Q: The target is the HTH arsR-type domain-containing protein from Actinomycetes, and the structures and changes in binding discussed here are all computed predictions, not measurements.
Target sequence: MNSEELLALLSAVGHAQRLRVIGELADGRLYVSELARRLGMSRPLLYMHLDRLEKAGLVVGRLELSEDGKALKYFELAPFELKLNVATVLAALQEDRSGAAPSEETGDVGGAVEPPSAKGPNDPRGTRT
Starting binder, the first parent: NALEIFFEEIKEEFEKNPYDEKEIRKYYKKTKKEFENNMGNSEEAKEFLERFYEAMQEYLEER

Predicted structure:
């Protein structure tokens, strides 16, 4: 997980109201109307928070028809796990360097590029492509 | 996709229970104030409020 991905996940859970949304969904799916009632939150604001959680892959929204044919919307948690410590941060920063440095490309930085040596000729240049 | 679900839900609500223009503008103002109080001036809140405004204008134009 690179730093951009880590930041997206942290931004998604980094709001007190979004933590409360997750807490309400912990025991099963809920309709949006019930989530809003439990949280004391308007629908627009709740949907904004649900969108941030959904874009980070933390919740899934679904539609269901009521007996009256009215579309009912509910959300449920998607499985996720976040371990955050100094090692997580360092690993994300290391991933940034690996993804940027040898990659490519394109022509952009490699002086001659391809200077040979460390690029591991032949062996595993980890060739990315 | 939560935002598309929300905007479809609002469109259905307006079709079933037509709000007049004054009620729609009041709903927008109340929502904007709530977002400012809870989200500040974040770019994401601004983008949502712009989409919300556009959806309400589209509803008024269709009526």
């Amino acid at each position: 997980m690179n730093s951009e991905e880590l930041l997206a996940l942290l931004s998604a859970v980094g709001h007190a109201q979004r933590l409360r949304v997750i807490g309400e969904l912990a025991d099963g799916r809920l309709y949006v109307s019930e989530l809003a009632r439990r949280l004391g939150m308007s629908r627009p604001l709740l949907y904004m928070h649900l969108d941030r959680l959904e874009k980070a892959g933390l919740v899934v929204g679904r539609l269901e028809l009521s007996e009256d044919g009215k579309a009912l919307k509910y959300f449920e948690l998607a499985p996720f796990e976040l371990k955050l410590n100094v090692a997580t941060v360092l690993a994300a920063l290391q991933e940034d360097r690996s993804g940027a440095a040898p990659s490519e490309e394109t022509g952009d930085v490699g002086g001659a590029v391809e200077p040979p040596s460390a690029k591991g000729p032949n062996d595993p240049r980890g060739t990315r492509t | 996709n939560a935002l598309e679900i929300f905007f479809e839900e609002i469109k259905e609500e307006f079709e079933k229970n037509p709000y007049d223009e004054k009620e729609i503008r009041k709903y927008y103002k109340k929502t904007k104030k709530e977002f400012e109080n809870n989200m500040g001036n974040s770019e994401e809140a601004k983008e949502f409020l712009e989409r919300f405004y556009e959806a309400m204008q589209e509803y008024l134009e269709e009526r």
The first variant changes helix 1 of the binder in two places: glutamate 9 to isoleucine and glutamate 13 to glycine. How does it fare?

A: Predicted affinity decreases sharply, so the parent stays. In the parent, binder Glu9 forms a salt bridge with target Arg43, hydrogen-bonds to Tyr47 and lies against Tyr47 and Lys73, while Glu13 also pairs with Arg43. The variant has no reliably predicted placement on the target, so its new contacts can't be read. A likely reason is that both acids facing Arg43 vanish together; the two changes can't be told apart.

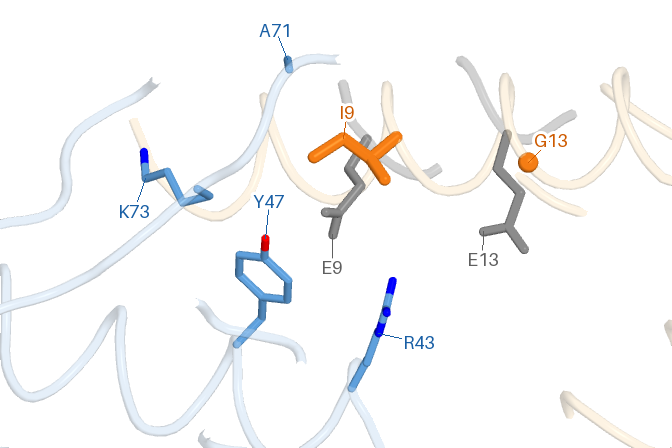
Glutamate 9 to isoleucine and glutamate 13 to glycine, near target residues Arg43, Tyr47, Ala71 and Lys73, with the old side chains in gray, the new ones in orange and the target's residues in blue. Dashes in these pictures mark polar contacts in a single prediction; a bond that most other predictions lack is treated as absent in the text.

Q: Staying on helix 1, what about isoleucine 5 to leucine, phenylalanine 6 to leucine and glutamate 12 to lysine?

A: This variant is predicted to be strongly deleterious, and the parent is kept. Leu5 actually reaches more of the target than Ile5 did: beyond Tyr47 and Lys73 it touches Leu63 and Phe75, and its backbone hydrogen-bonds to Lys73. Leu6 keeps Pro44 and Tyr47 but loses Phe6's contact with Arg43. Residue 12 sits at the edge, grazing Lys73 before and Ala71 after. The loss may come from giving up the aromatic ring at 6, or from a positive charge arriving near Lys73; the variant doesn't separate them.

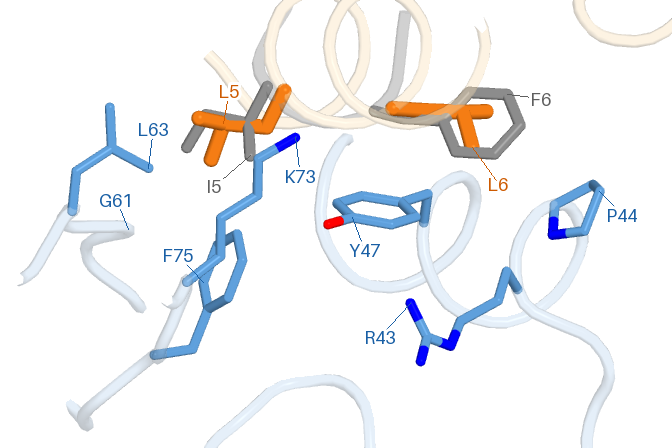
Isoleucine 5 to leucine and phenylalanine 6 to leucine, near target residues Arg43, Pro44, Tyr47, Gly61, Leu63, Lys73 and Phe75.

Q: The next variant touches all three helices: glutamate 9 to alanine, glutamate 34 to valine and glutamate 44 to aspartate. What is predicted?

A: Much weaker binding, so nothing is carried forward. In the parent, Glu9 engages Arg43, Tyr47 and Lys73. Glu34, on helix 2, hydrogen-bonds to Ser42, to both its side chain and its backbone, and rests on Leu45. Glu44, on helix 3, pairs with Arg52 and also touches Met48. The variant again lacks a dependable pose. Alanine and valine can't replace the polar contacts of the glutamates, which plausibly hurts, whereas aspartate at 44 at least keeps the charge. The share of each change remains unknown.

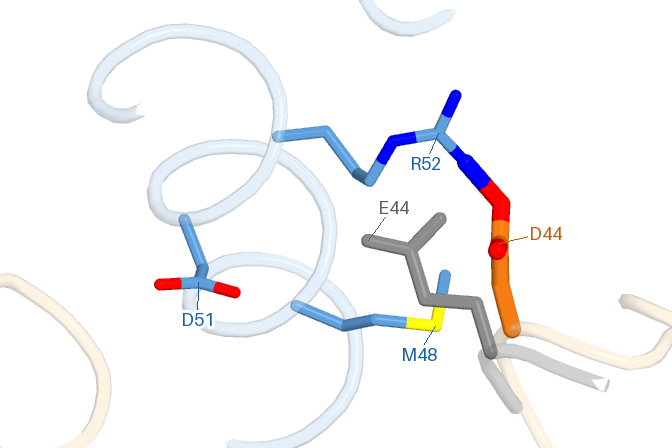
Glutamate 44 to aspartate, near target residues Met48, Asp51 and Arg52.

Q: Now leucine 3 to methionine and isoleucine 5 to phenylalanine on helix 1, with threonine 31 to valine on helix 2?

A: Predicted binding is improved, and all three changes enter the new parent. The visible difference is at position 5. Ile5 touched only Tyr47 and Lys73, while Phe5 also covers Gly61, Arg62, Leu63 and Phe75. Met3 stays against Asp51 as Leu3 did, and Val31 stays against Pro44 as Thr31 did. Elsewhere, binder Phe52 now meets Pro44. A large aromatic ring probably suits this mixed, partly greasy patch, though the gain belongs to the three changes jointly.

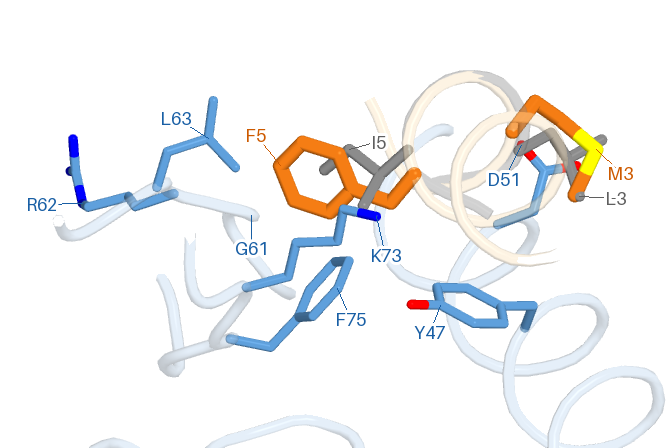
Isoleucine 5 to phenylalanine and leucine 3 to methionine, near target residues Tyr47, Asp51, Gly61, Arg62, Leu63, Lys73 and Phe75.

Q: On that parent, what do asparagine 1 to serine, glutamate 34 to aspartate and alanine 55 to phenylalanine do?

A: Together they are predicted to be beneficial, and they become part of the parent. The contacts don't explain why. Asn1 gave a backbone hydrogen bond to Glu54, which Ser1 only brushes. Asp34 keeps a hydrogen bond to Ser42 but drops the one to that residue's backbone, along with the packing on Ser42 and Leu45. Position 55, on helix 3, has no steady contact with the target either way. Even Glu12's salt bridge with Lys73, Glu44's contact with Met48 and Phe48's with Pro44 disappear.

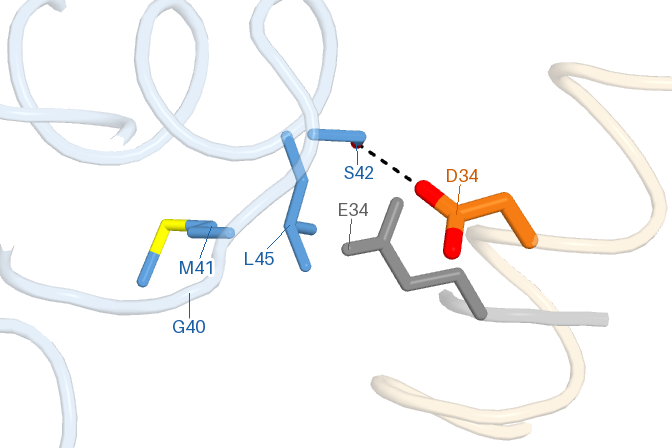
Glutamate 34 to aspartate, near target residues Gly40, Met41, Ser42 and Leu45.

Q: What about three like-for-like swaps: lysine 26 to arginine, glutamate 44 to aspartate and arginine 51 to lysine?

A: Predicted binding is essentially unchanged, and the parent stays as it is. Glu44 in this parent forms salt bridges with Arg18 and Arg52, and Asp44 keeps them. Position 26 has no steady contact before or after. Arg51 sits close to target Lys55, a like charge, and Lys51 no longer does. Phe48 also picks up Asp51. Keeping the negative charge at 44 fits a neutral result, although small opposing effects could be hidden in the group.

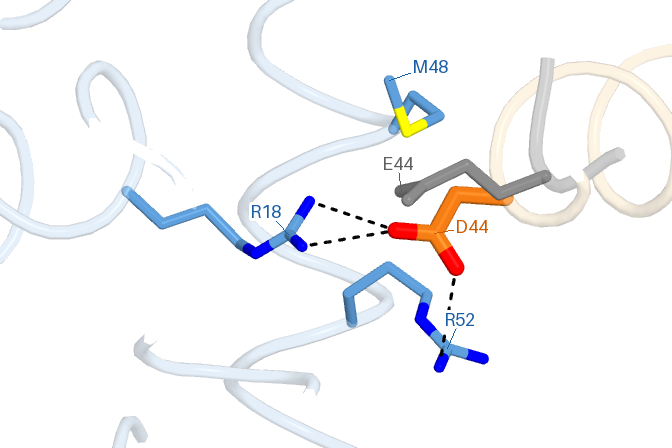
Glutamate 44 to aspartate, near target residues Arg18, Met48 and Arg52.

Q: And phenylalanine 6 to leucine together with glutamate 44 to tryptophan?

A: This pair is expected to reduce affinity greatly; the parent is retained. Trp44 gives up the salt bridges with Arg18 and Arg52 and lies on Tyr47, Met48 and Asp51 instead. Leu6 holds Pro44 and Tyr47 and adds Arg43. The whole binder shifts: Ala2 loses Leu50, Asp51 and its backbone hydrogen bond to Glu54, while Asn38 gains a backbone hydrogen bond to His15 and Phe48 meets Pro44. Swapping an acid for a bulky neutral ring beside two arginines is a plausible cause, but the change at 6 may contribute.

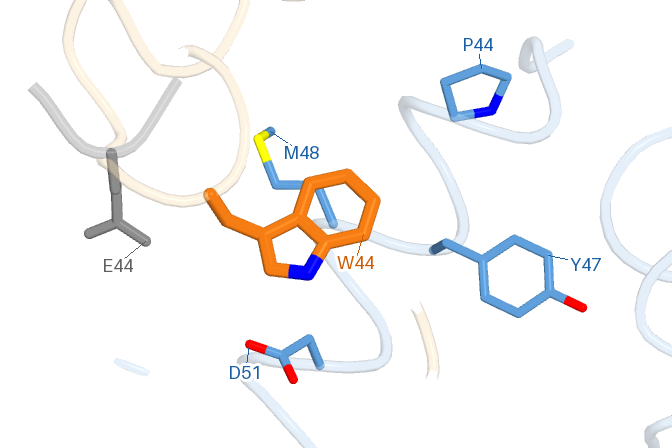
Phenylalanine 6 to leucine is paired with the pictured glutamate 44 to tryptophan, near target residues Pro44, Tyr47, Met48 and Asp51, with the old binder laid onto the new pose.

Q: Suppose helix 1 loses two rings, with phenylalanine 5 to leucine and phenylalanine 6 to leucine?

A: Predicted binding is weaker, so both phenylalanines remain in the parent. Leu5 still touches Tyr47, Gly61, Lys73 and Phe75 but no longer reaches Arg62 or Leu63. Leu6 keeps the same partners as Phe6, Pro44 and Tyr47. New salt bridges, from Glu12 to Lys73 and from binder Arg51 to target Asp51, don't make up the difference, and Phe48 lets go of Tyr47. The smaller, non-aromatic side chains probably fill this surface less well.

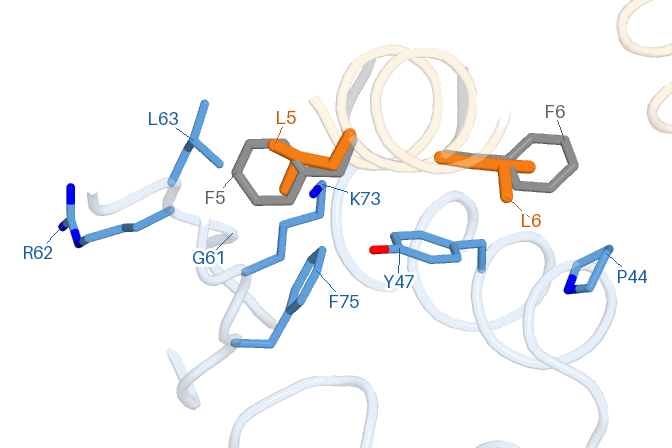
Phenylalanine 5 to leucine and phenylalanine 6 to leucine, near target residues Pro44, Tyr47, Gly61, Arg62, Leu63, Lys73 and Phe75, with the old binder laid onto the new pose.

Q: Next, glutamate 8 to aspartate, methionine 39 to phenylalanine and glutamate 44 to phenylalanine, one on each helix?

A: Predicted affinity decreases, and the parent doesn't change. Asp8 still lies against Lys73. Phe39 keeps Leu45, Met48 and His49 but loses Met39's contact with His15. Phe44 rests on Met48 and Arg52, without the salt bridges Glu44 made to Arg18 and Arg52. Asp34's hydrogen bond to Ser42 goes too, as does the closeness of Arg51 to Lys55. Loss of the charge at 44 is a reasonable suspect, not an isolated one.

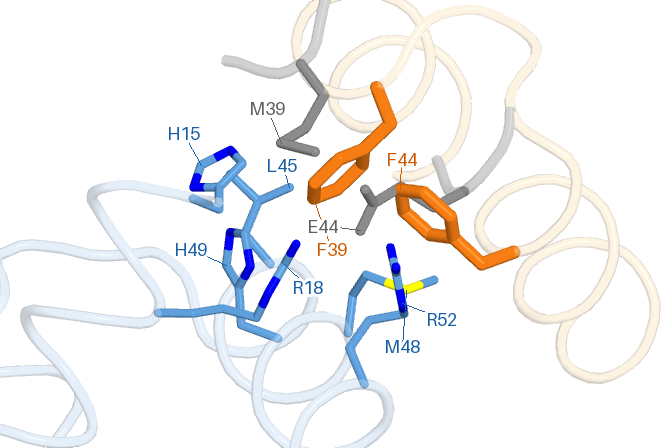
Methionine 39 to phenylalanine and glutamate 44 to phenylalanine, near target residues His15, Arg18, Leu45, Met48, His49 and Arg52.

Q: What if phenylalanine 6 becomes isoleucine and glutamate 8 becomes serine?

A: The pair is predicted to be highly deleterious, and the parent stands. Ile6 touches Pro44 and Tyr47 just as Phe6 did, so its contacts alone show no cost. Glu8 lay along Lys73, which Ser8 scarcely reaches. Serine is short and uncharged, a poor match for a lysine, and isoleucine lacks the ring; either could matter.

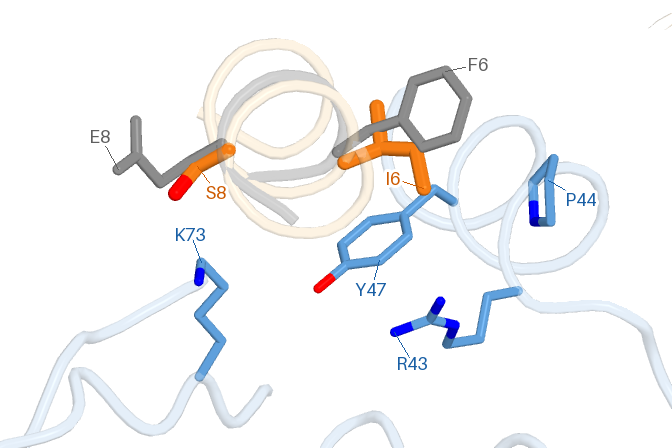
Phenylalanine 6 to isoleucine and glutamate 8 to serine, near target residues Arg43, Pro44, Tyr47 and Lys73.

Q: Position 9 comes up again, with glutamate 9 to tyrosine alongside tyrosine 27 to phenylalanine on helix 2?

A: Predicted binding is stronger, and both changes join the parent. Glu9 had a salt bridge with Arg43 and a hydrogen bond to Tyr47. Tyr9 trades these for broad packing over Arg43, Pro44 and Tyr47. Residue 27 only skimmed Pro44 as tyrosine and has no steady contact as phenylalanine. An aromatic side chain may suit this neighbourhood better than an acid, provided the rest of the interface holds, but the pair was not split.

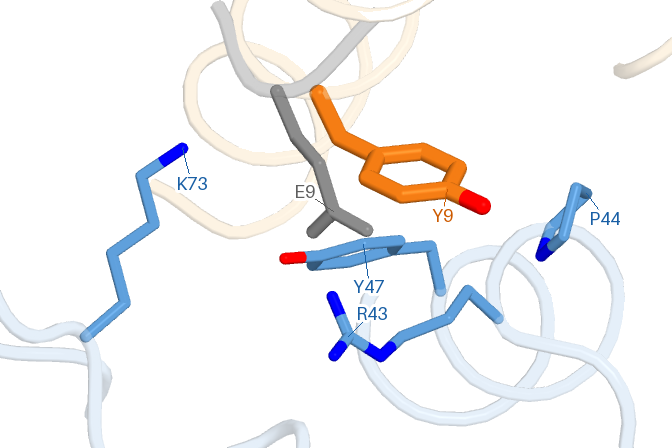
Glutamate 9 to tyrosine, near target residues Arg43, Pro44, Tyr47 and Lys73.

Q: With that parent, how do alanine 2 to glutamine and glutamate 8 to lysine behave?

A: They are expected to reduce affinity by a large margin, so the parent is unchanged. Ala2 nestles against Leu50, Asp51 and Phe75, and its backbone hydrogen-bonds to Glu54. Glu8 now forms a salt bridge with Lys73. The variant has no trustworthy pose to compare. Lysine at 8 would set like charges against each other, a likely penalty, while glutamine brings a larger polar side chain to a snug spot. Their separate costs are unknown.

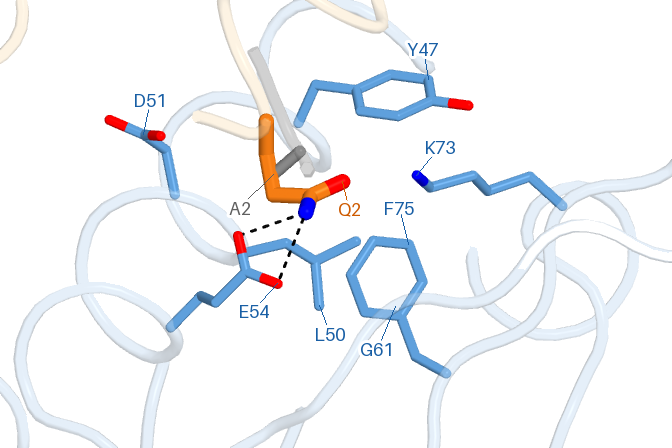
Alanine 2 to glutamine, near target residues Tyr47, Leu50, Asp51, Glu54, Gly61, Lys73 and Phe75.

Q: Would tyrosine 9 to aspartate, with valine 31 to arginine, do any better?

A: Predicted binding is reduced, and Tyr9 and Val31 stay. Asp9 looks well connected, with salt bridges to Arg43 and Lys73, a hydrogen bond to Tyr47 and packing on Tyr47, but it gives up Pro44. Arg31 still rests on Pro44. Further off, Glu47 pairs with Lys55 and Phe48 meets Asp51, while Asp34 loses Ser42 and Met39 loses His15 and Leu45. The added salt bridges evidently don't offset the rest in the prediction; losing the aromatic side chain at 9 may be part of it.

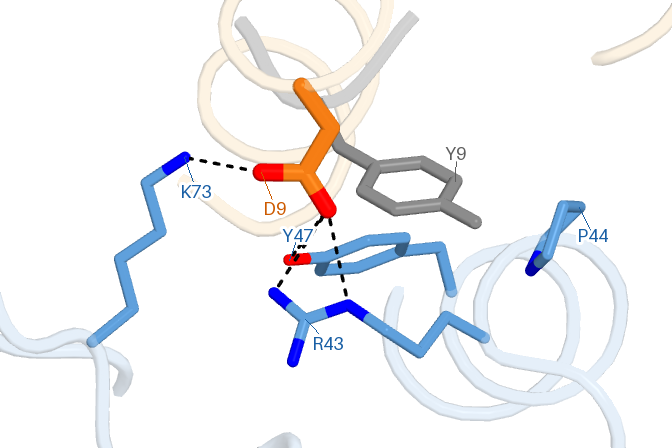
Tyrosine 9 to aspartate, near target residues Arg43, Pro44, Tyr47 and Lys73.

Q: Consider phenylalanine 5 to tyrosine, phenylalanine 35 to tyrosine and methionine 39 to leucine.

A: This variant is predicted to bind less well, and the parent holds. Tyr5 keeps most of Phe5's surroundings but loses Arg62 and the backbone hydrogen bond to Lys73. Tyr35 still packs on Pro44, Leu45 and Met48 and adds a hydrogen bond to the backbone of Pro44. Leu39 drops His15 and His49. Asn38 gains a hydrogen bond to Gln17, Phe48 gains Asp51, and Arg51 moves away from Lys55. The shrunken contact at 39 and the extra polarity at 5 are possible reasons, neither one isolated.

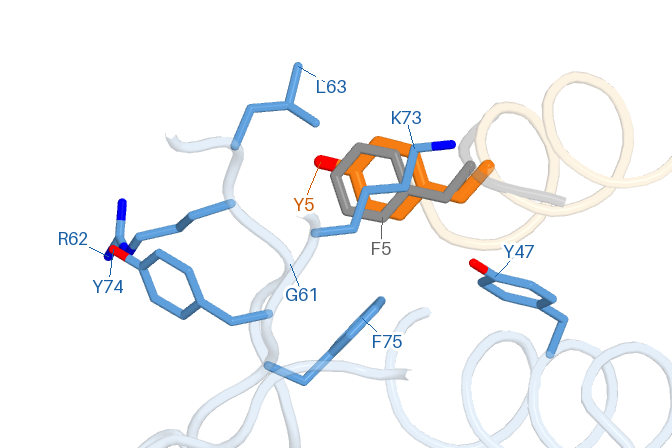
Phenylalanine 5 to tyrosine, near target residues Tyr47, Gly61, Arg62, Leu63, Lys73, Tyr74 and Phe75.

Q: And phenylalanine 5 to leucine, phenylalanine 6 to leucine and tyrosine 9 to phenylalanine together?

A: Predicted affinity falls steeply, leaving the parent in place. Leu5 loses Arg62 and the backbone hydrogen bond to Lys73. Leu6 again matches Phe6's contacts with Pro44 and Tyr47. Phe9 touches only Arg43, where Tyr9 also covered Pro44 and Tyr47. Glu8's salt bridge with Lys73 and Phe48's contact with Tyr47 go as well, despite new contacts from Met3 to Asp51, Glu12 to Lys73 and Glu47 to Arg52. Less aromatic surface at 5 and 6 is a likely factor, with the poorer contact at 9 perhaps adding to it.

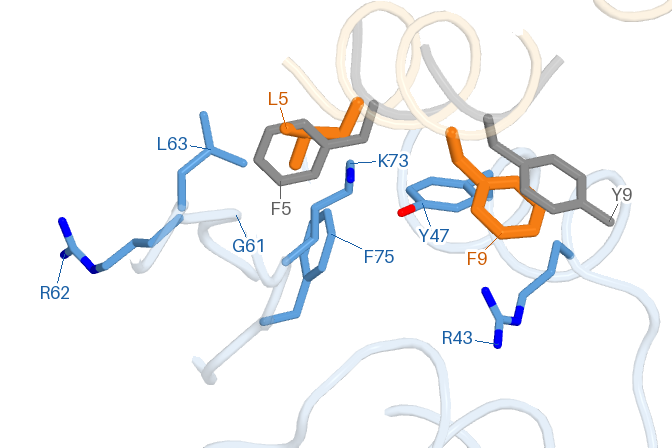
Phenylalanine 5 to leucine and tyrosine 9 to phenylalanine, near target residues Arg43, Tyr47, Gly61, Arg62, Leu63, Lys73 and Phe75.

Q: What follows from glutamate 8 to glutamine, glutamate 44 to glutamine and phenylalanine 48 to histidine?

A: Predicted binding is weaker, and the parent is kept. Gln8 replaces the salt bridge to Lys73 with a hydrogen bond. Gln44 loses its salt bridges to Arg18 and Arg52, but hydrogen-bonds to the backbone of Met48 and packs on Met48 and Arg52. His48 gives up Tyr47, keeps Met48 and hydrogen-bonds to Asp51. Ala45 gains Met48, and Arg51 leaves Lys55. Neutral side chains facing basic residues probably cost something, though the change at 48 may share the blame.

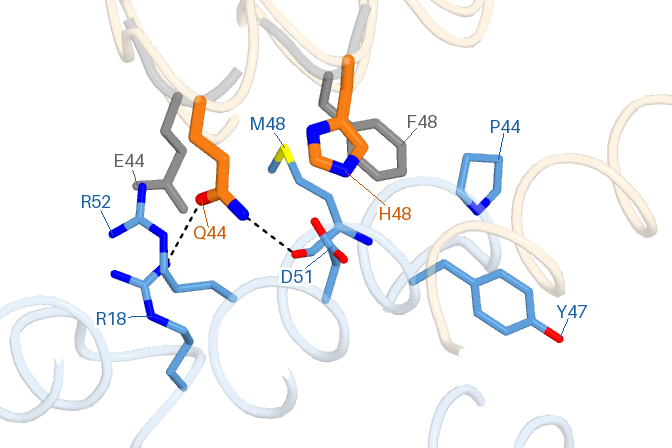
Glutamate 44 to glutamine and phenylalanine 48 to histidine, near target residues Arg18, Pro44, Tyr47, Met48, Asp51 and Arg52.

Q: What of phenylalanine 5 to glutamate, phenylalanine 6 to tryptophan and aspartate 34 to leucine?

A: The combination is predicted to be severely deleterious, and the parent remains. Phe5 spans Tyr47, Gly61 to Leu63, Lys73 and Phe75; Phe6 sits on Pro44 and Tyr47; Asp34 hydrogen-bonds to Ser42. No credible pose emerges for the variant. A charge at 5, in a patch that includes Leu63 and Phe75, and a leucine that can't bond to Ser42 through its side chain are both plausible problems. The larger ring at 6 can't be judged separately.

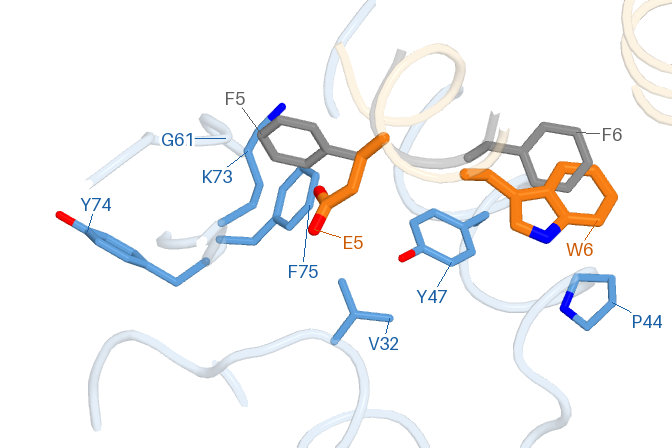
Phenylalanine 5 to glutamate and phenylalanine 6 to tryptophan, near target residues Val32, Pro44, Tyr47, Gly61, Lys73, Tyr74 and Phe75.

Q: Which design is best overall, and what does this target want from a binder?

A: The best is the parent that carries tyrosine 9 and phenylalanine 27, along with serine 1, methionine 3, phenylalanine 5, valine 31, aspartate 34 and phenylalanine 55. Its predicted binding is far stronger than the starting binder's.
Final binder: SAMEFFFEYIKEEFEKNPYDEKEIRKFYKKVKKDFENNMGNSEEAKEFLERFYEFMQEYLEER

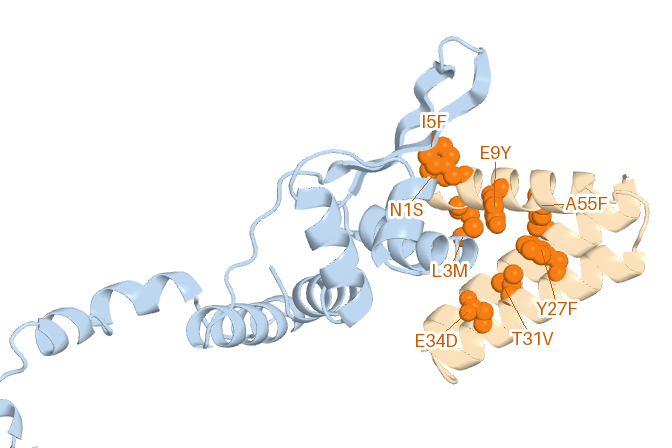
The whole final complex, with the target in pale blue, the binder in pale orange and the side chains that differ from the start shown as orange spheres.

Q: What general lessons do the predictions favor?

A: They favor an aromatic face on helix 1. Position 5 does best as phenylalanine, over Tyr47, Gly61 to Leu63, Lys73 and Phe75; leucine, tyrosine and glutamate there all appear in weaker variants. Phenylalanine is also favored at 6, against Pro44 and Tyr47, since leucine, isoleucine and tryptophan each come with losses. At 9, tyrosine over Arg43, Pro44 and Tyr47 is the best seen.

Around that face, charge should complement the target. Glutamate at 8 suits Lys73, and an acid at 44 suits Arg18 and Arg52: aspartate there is neutral in one group, while tryptophan, phenylalanine and glutamine accompany losses. At 34, an acid that can hydrogen-bond to Ser42 is preferred to valine or leucine. More tentatively, alanine at 2, valine at 31, methionine at 39 and phenylalanine at 35 and 48 look worth keeping.

What to avoid is added positive charge near Lys73, loss of the acid at 44, and thinning of the helix 1 aromatics. Extra contacts are no guarantee, as leucine 5 and aspartate 9 show. Because changes came in groups, these are preferences for each position, not proven single effects.